A nanobody against a Verrucomicrobiota nucleotidyl transferase domain

The starting design was a nanobody modelled with all three of its CDR loops against the target, a polymerase nucleotidyl transferase domain-containing protein from Verrucomicrobiota. Every structure and every effect on binding described here was computed, not measured.

Target sequence: MPIPALDEHGLLPAGVHDCTLEEVRLRFGRFQGSDVRGRLFARLAELLSELMRSELVASVVVDGSFVTAKPSPNDVDLLIVLKADHDWTADLGAFDYGLVSSTRMRRRFGFDVLVAEDGSRLYQRFVKFFSGNRENPTAAKGVLRIRL

Starting design: QVQLQESGGGLVQAGGSLRLSCAASGHTFDIASMGWFRQAPGKEREFVGAITWSKGFPSYADSVKDRFTISRDNAKNTVYLEMNNLKPEDTAVYYCAARDGNFLFPEDPRLYDYWGQGTQVTVSS

Structure prediction before any mutation:
């Protein structure tokens, strides 16, 4: 399903909208008059390539001003959704830890990341958190999900 | 490289309120989340709640969910635990903790790299 049209406030309609990275590129990857979106998209694509190669990540939820009509977005907020069939309590080694480290992601890509297991209560709570509308707190907004 | 200092503990009557503070110093921009744990004599260290540093998303143990509030002030590098309707079973040493990775499994104390010395909270009946 393609990414839905933005609402009258420049936000995605409520819900988690499945999409591809190419759909994100076409809709949000470049706006007239600024290079900001192109640079953010390039970093996002690089990060997703790393996550895809790990084969430990089921999907990535994308939020923040990047997925709005804002001409020069401030941020890309990510939820890294881990495959549920992996024993994450046993696999906190430095290699896999680096893939889910908020501080490393901030340093390398400039992104704020959250992490949750697919199908978990923490996943549901984080999606609800991302769906909050700061400019209209009584209305939910939408987010994107890229399955890896 | 992160130091944590708790304050605000003390003696309070059941039903009362208390606010704990945890000031962080050192390499605080590396903090991903901060948590509160507590330990009563003869018991294991117990999760109370945690909060993500940059976005302020809180999580709470079920036993305290409707009575305790975690907040943060990033300008002061400080996390607060506001405790209301205190009960004698809340009596414990309260520890502040911080981690630099992520917020996965916030209730697991093994994932926190930095700990304060603790502050005593005593709730009399």
């Amino acid at each position: 399903m393609p990414i839905p049209a933005l609402d009258e406030h420049g936000l995605l309609p409520a819900g988690v909208h499945d999409c591809t990275l190419e759909e994100v590129r076409l809709r949000f990857g470049r706006f007239q008059g600024s290079d900001v979106r192109g640079r953010l998209f390039a970093r996002l694509a690089e990060l997703l390539s790393e996550l895809m190669r790990s084969e430990l990540v089921a999907s990535v939820v994308v939020d923040g001003s990047f997925v709005t009509a804002k001409p020069s977005p401030n941020d890309v907020d990510l939820l890294i959704v881990l495959k549920a069939d992996h024993d994450w309590t046993a696999d906190l080694g430095a290699f896999d830890y680096g893939l889910v480290s908020s501080t490393r992601m901030r340093r390398r890509f400039g992104f704020d990341v959250l992490v949750a297991e697919d199908g978990s209560r923490l996943y549901q709570r984080f999606v609800k958190f991302f769906s909050g509308n700061r400019e209209n707190p009584t209305a939910a907004k939408g987010v994107l999900r890229i399955r890896l | 490289q992160v130091q944590l200092q708790e304050s605000g503990g003390g003696l309070v009557q059941a039903g009362g309120s208390l606010r704990l503070s945890c000031a962080a110093s050192g390499h605080t921009f590396d903090i991903a989340s901060m948590g509160w744990f507590r330990q009563a004599p003869g018991k294991e260290r117990e999760f109370v709640g945690a909060i993500t540093w940059s976005k302020g998303f809180p999580s709470y143990a079920d036993s305290v969910k409707d009575r305790f509030t975690i907040s943060r002030d990033n300008a002061k590098n400080t996390v607060y635990l506001e405790m209301n309707n205190l009960k004698p079973e809340d009596t414990a040493v309260y520890y502040c903790a911080a981690r630099d990775g992520n917020f996965l499994f916030p209730e697991d104390p093994r994932l926190y790299d930095y700990w304060g010395q603790g502050t005593q909270v005593t709730v009399s009946s």

Residues are numbered sequentially along each chain, without an antibody numbering scheme. CDR1 met the target's R106 and R107, the latter through a salt bridge from binder D30. CDR2 faced an acidic patch (D75, D77, D112) and the helix carrying R125, F126 and F129. CDR3 spread across the target's S102, V115, A116, F126, W88, T89 and L92. Each trial was compared with the parent sequence, meaning the best design up to that point.

The first trial was F29D in CDR1, where the phenylalanine's backbone had hydrogen-bonded to the target's R106. Introducing it brought a predicted decline in binding, and it was dropped. The variant could not be placed reliably on the target. Aspartate can make the same backbone bond, so the cost may have come from replacing a ring that supported the loop with a small, charged group.

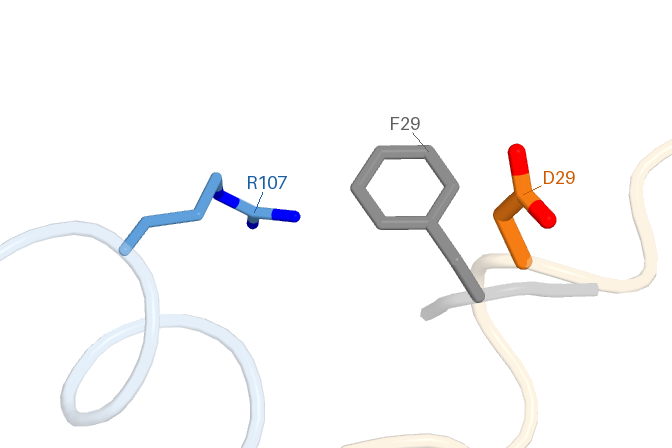
F29D near target R107, with the old side chain in gray, the new one in orange and target residues in blue. Only one of the repeated predictions is pictured each time, with dashes for its possible hydrogen bonds; the discussion ignores those that don't recur across predictions.

Next came S59Q in CDR2, where the serine only grazed the target's R125. I would call it neutral for predicted binding, and the parent sequence stayed. The longer glutamine hydrogen-bonded to R125, and binder K55 gained a salt bridge to target D112. Exposed polar contacts compete with water, which may be why these added so little.

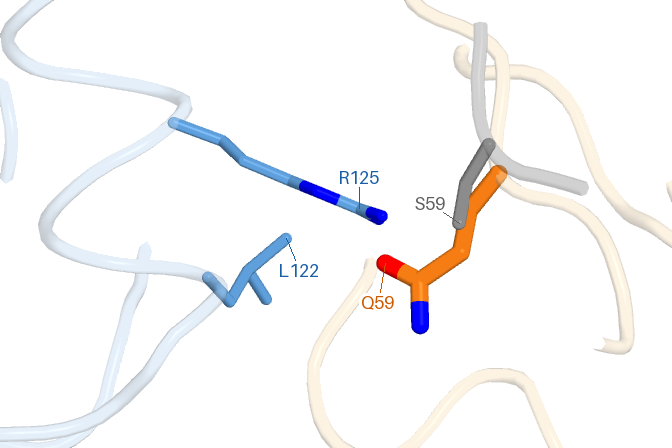
S59Q with target L122 and R125.

L111I altered a CDR3 leucine that had rested against the target's L92. This variant was predicted to bind more loosely and was set aside. Its position on the target was uncertain. Isoleucine is just as greasy as leucine but branches next to the backbone, and that shape may have suited the loop less well.

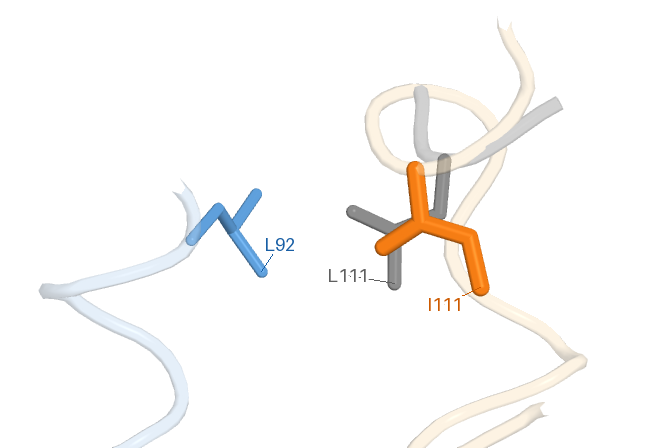
L111I with target L92.

F57K replaced the CDR2 ring that lay against the target's R125, F126 and F129. Its computed effect on binding was negative, so F57 stayed. No dependable complex emerged. Lysine probably gave up the fit among aromatic rings while bringing a positive charge close to R125.

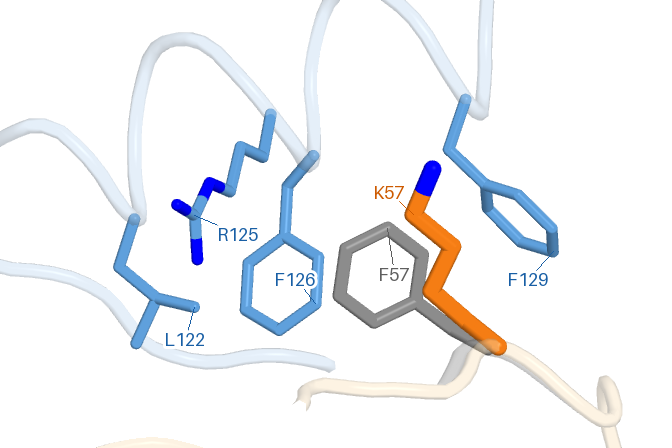
F57K laid onto the parent's pose, with target L122, R125, F126 and F129.

D100E+D108L+L111K changed CDR3 in three places. D100 had brushed the target's Y97 and T103, D108 had no lasting partner, and L111 leaned on L92. With these in place, the target was predicted to be engaged better, and this became the parent sequence. K111 lay against target T89 and hydrogen-bonded to its backbone, as binder R110 now did too, while E100 and L108 made little or no contact. Elsewhere, binder K55 gained a salt bridge to D112 and F29 lost its bond to R106. Anchoring to the T89 backbone is a plausible reason for the gain, though no mutation was isolated.

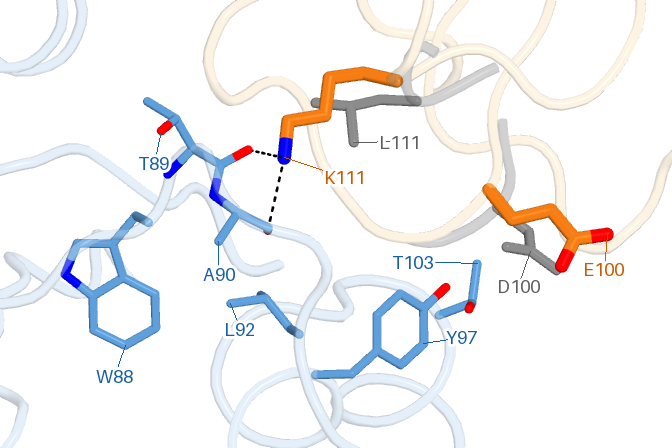
L111K and D100E with target W88, T89, A90, L92, Y97 and T103.

F57I+F103V+L104W followed. Besides the aromatic contacts of F57, it involved F103, which sat against the target's L122 and F126, and L104, which covered V115 and A116. Introducing the set produced a large predicted decline in binding, and it was discarded. The variant had no trustworthy placement. Shrinking two rings could have left gaps while tryptophan crowded the leucine's site, but the blame cannot be divided.

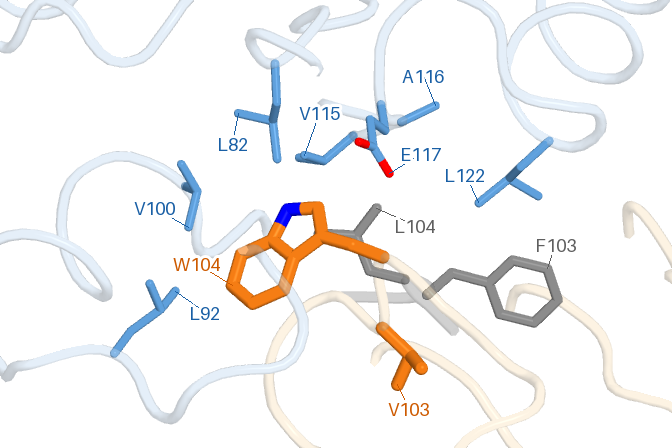
L104W and F103V with target L82, L92, V100, V115, A116, E117 and L122.

In G101P+N102R+F105I, the glycine's backbone had bonded to the target's Y97 and S102, the asparagine had held the backbone of V100, and the phenylalanine had touched W88, T89 and E117. I would call this a heavy loser for predicted binding, and it went no further. The model could not settle on a binding arrangement. Proline restricts the backbone and cannot donate a hydrogen bond, although the bulky arginine or the missing ring could equally have mattered.

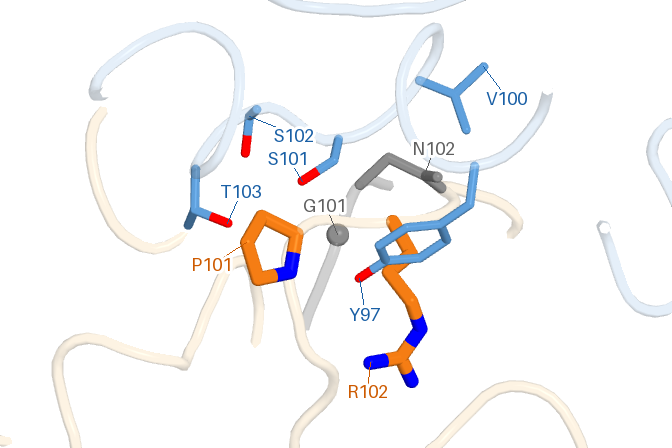
G101P and N102R laid onto the parent's pose, with target Y97, V100, S101, S102 and T103.

G101F+L104V+K111N involved the same glycine, the leucine over the target's V115 and A116, and the lysine bonded to the T89 backbone. The variant was predicted to bind far more loosely and was rejected. Its contacts could not be read reliably. Valine and asparagine may have been too short to reach the old partners, but this trial alone could not convict any one mutation.

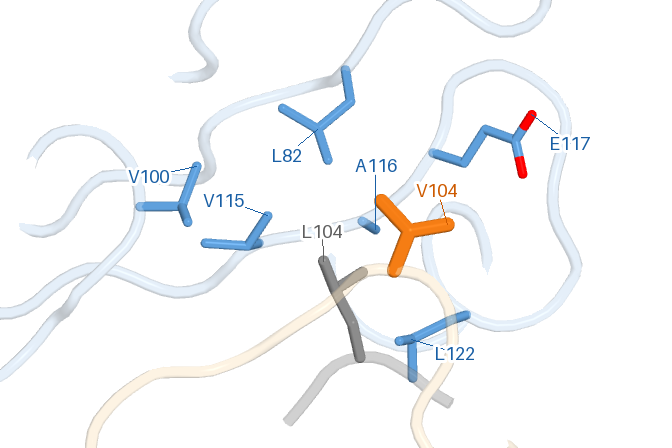
L104V with target L82, V100, V115, A116, E117 and L122.

P58T replaced a CDR2 proline whose backbone had hydrogen-bonded to the target's R125. The computed effect on binding was positive, and the variant became the parent sequence. T58 made no persistent contact in this model, so the contacts did not explain the gain. Removing proline's constraint may have let the segment carrying F57 settle more comfortably.

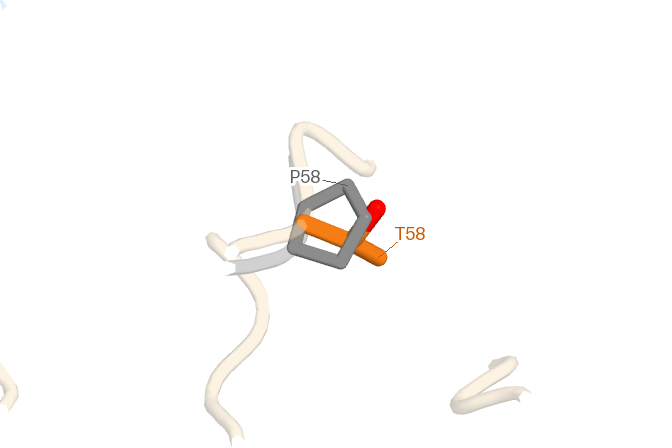
P58T, with no target residue close enough to be drawn.

K55L+L104Y+K111L came next. K55 had formed salt bridges with the target's D77 and D112 and touched F129, L104 had covered V115 and A116, and K111 had bonded to the T89 backbone. With these mutations, predicted engagement was worse, and the parent sequence stood. L55 touched D77, D112, L114 and F129 but could not pair with charges, while Y104 and L111 both lay against L92. Binder S54 gained a bond to D112, but CDR3 lost contacts with Y97, V100 and W88. Together, the changes seem to have displaced CDR3 and traded polar anchors for less useful greasy contact.

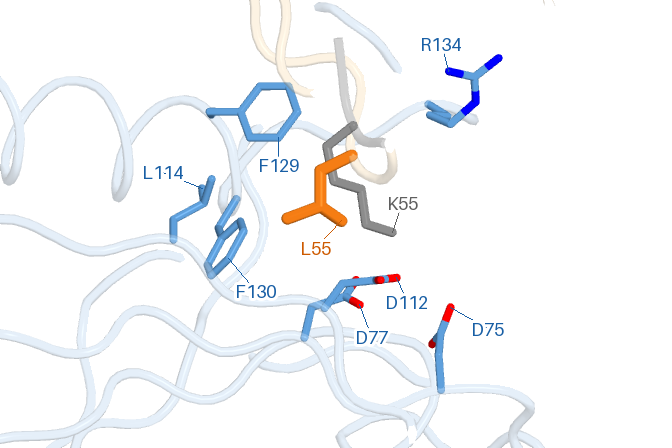
K55L with target D75, D77, D112, L114, F129, F130 and R134.

In T52S+G56K+F103L, T52 had only skimmed the target's L114, G56 had no regular partner, and F103 had pressed against L122 and F126. Introducing them gave a steep predicted decline in binding, and none was kept. No credible complex was found. This was another set that removed the F103 ring, though losing a flexible glycine in the CDR2 turn might also have been costly.

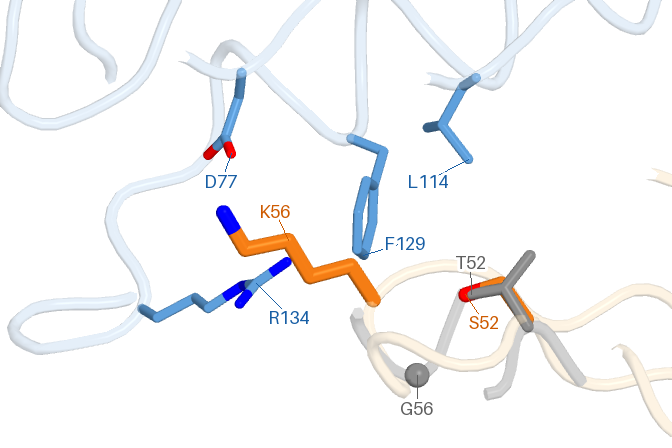
G56K and T52S laid onto the parent's pose, with target D77, L114, F129 and R134.

E100D+F105Y restored the original aspartate, where glutamate had scarcely reached the target's Y97, and added a hydroxyl to the ring lying against W88 and T89. I would call the pair a winner for predicted binding, and it became the parent sequence. D100 touched Y97 and hydrogen-bonded to it, while Y105 kept the ring's contacts and bonded to E117. Binder N102 shifted from target V100 to V115, and binder K65 came near the like-charged R121. Either new hydrogen bond could have helped, and tyrosine plausibly suited a site with an aromatic neighbor and an acid at its edge.

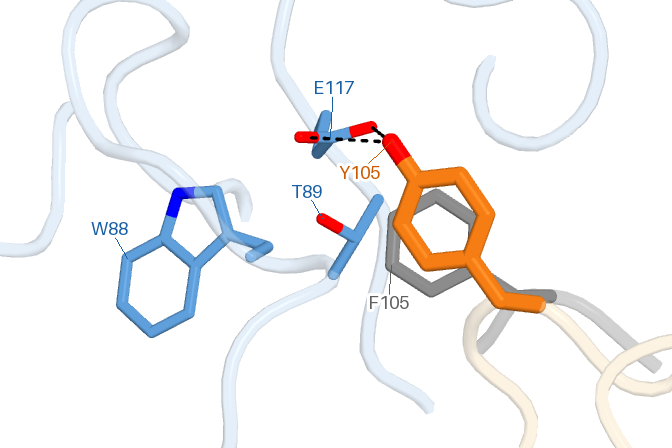
F105Y with target W88, T89 and E117.

T52Y put a large ring where threonine had made only glancing contact with the target's L114. The variant was predicted to bind about as well as the parent sequence, which was retained. Y52 lay against L114 and bonded to S102 and the V113 backbone, while binder L108 and K111 gained contacts with T89 and W88. However, binder F103 lost F126 and F29 lost its bond to R106, so gains and losses may have cancelled.

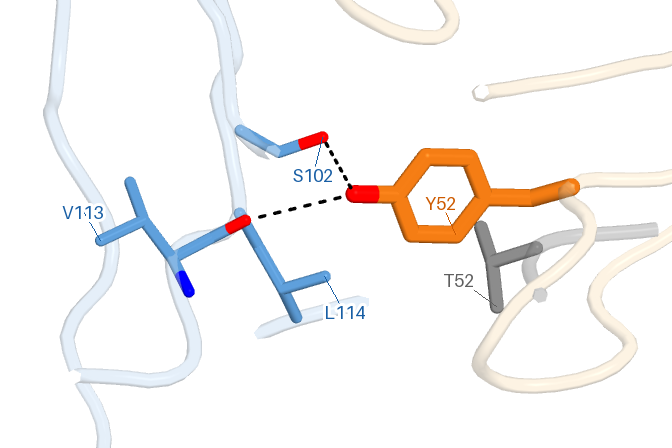
T52Y with target S102, V113 and L114.

F29Y changed a residue that in the parent sequence lay against the target's R106 and R107 and bonded to R106 through its backbone. The computed effect was neutral, and F29 remained. Y29 kept only the R107 contact, while binder K111 gained a bond to the W88 backbone. Taken with F29D, this suggested that the ring mattered more than the backbone bond.

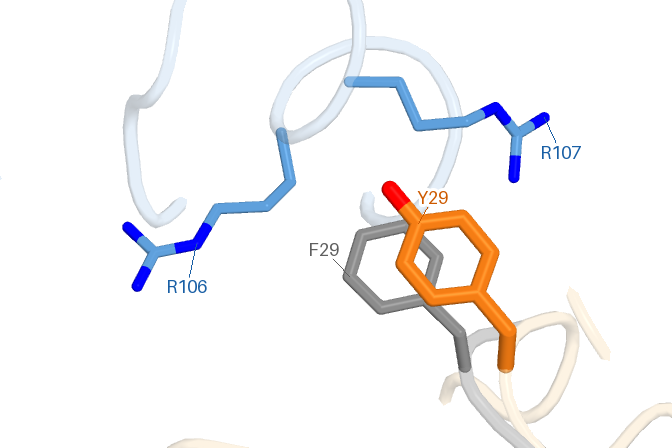
F29Y with target R106 and R107.

In A32S+G101F+R110K, A32 in CDR1 had lightly touched the target's S102 and T103, G101 had bonded to Y97 and S102, and R110 had bonded to the T89 backbone. With these in place, predicted engagement was better, giving a new parent sequence. F101 nestled against L92, Y97 and V100, while binder D100 picked up bonds to S101 and the S102 backbone. K110 kept the T89 bond, and S32 remained peripheral. Binder K55 lost D112, and N102 lost its bond to V100. Covering a hydrophobic patch was the likeliest benefit, though it was not isolated. The earlier loss with G101F therefore probably reflected its companion mutations or a different parent.

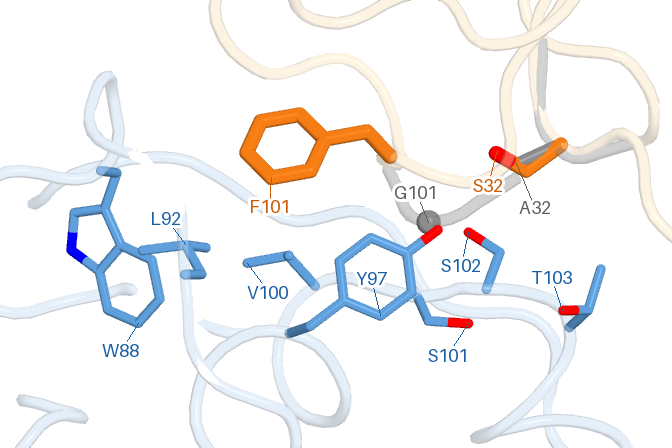
G101F and A32S with target W88, L92, Y97, V100, S101, S102 and T103.

S54H+L104I changed a serine at the fringe of the target's D112 and the leucine seated on V100, V115 and A116. Introducing the pair caused a large predicted decline in binding, and it was dropped. H54 bonded to R106 and touched D112, while I104 kept V115 and A116 but exchanged V100 for W88. Binder D100 lost its backbone bond to Y97 and changed how it held S102. These shifts did not readily explain so large a loss, although every set that replaced L104 had fared poorly.

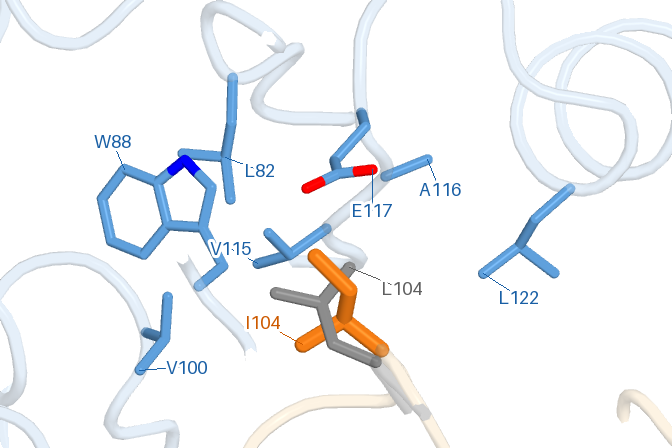
L104I with target L82, W88, V100, V115, A116, E117 and L122.

S33G removed a CDR1 side chain that had no consistent contact with the target. I would call it a winner for predicted binding, and it was carried forward. G33 had no steady partner either, and binder K55 lost its salt bridge to target D77, so the contacts did not account for the gain. Glycine may have given the neighboring loops room to settle.

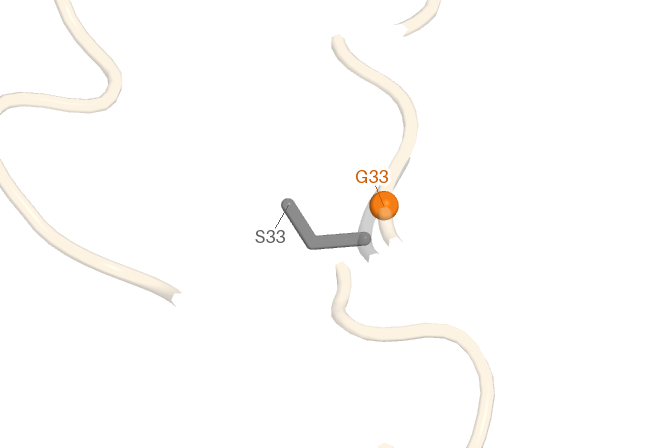
S33G, with no target residue close enough to be drawn.

That variant was the best design overall, predicted to bind far better than the start and with a confidently modelled interface. It carried A32S+S33G+P58T+G101F+F105Y+D108L+R110K+L111K.

Final design: QVQLQESGGGLVQAGGSLRLSCAASGHTFDISGMGWFRQAPGKEREFVGAITWSKGFTSYADSVKDRFTISRDNAKNTVYLEMNNLKPEDTAVYYCAARDFNFLYPELPKKYDYWGQGTQVTVSS

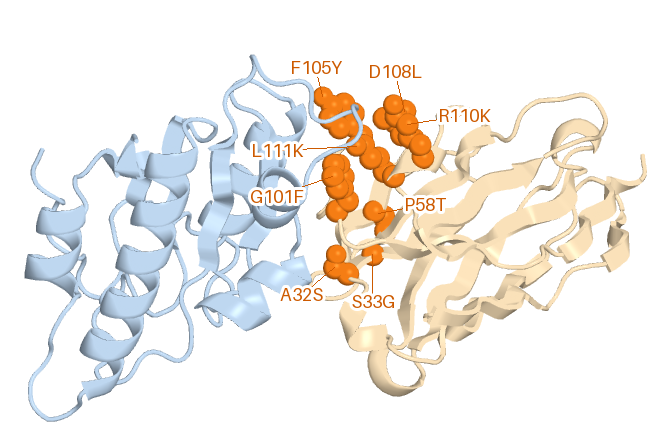
The final complex, with the target in pale blue, the binder in pale orange and the side chains that differ from the start as orange spheres.

For this target, the predictions favored an aromatic and hydrophobic center. Binder F57 lay against the target's L114, R125, F126 and F129, F103 against F126, F101 against L92, Y97 and V100, and L104 against V100 and V115. Around it they favored polar anchors: D100 bonded to the target's S101 to T103, N102 to S102 and the backbone of V100, V113 and V115, Y105 to E117, and K110 and K111 to the backbone around T89. D30 kept its salt bridge to R107, whereas K55 ended up touching only F129, so its salt bridges appeared dispensable. Glycine at binder position 33 and threonine at 58 were also favored, perhaps through loop shape.

The predictions argued against aspartate in place of the ring at binder position 29, lysine at 57 and isoleucine at 111. They also discouraged proline at 101, smaller side chains at 103 and any replacement of L104, although those were tested only in combinations. Extra hydrogen bonds from positions 52 and 59 brought no predicted gain.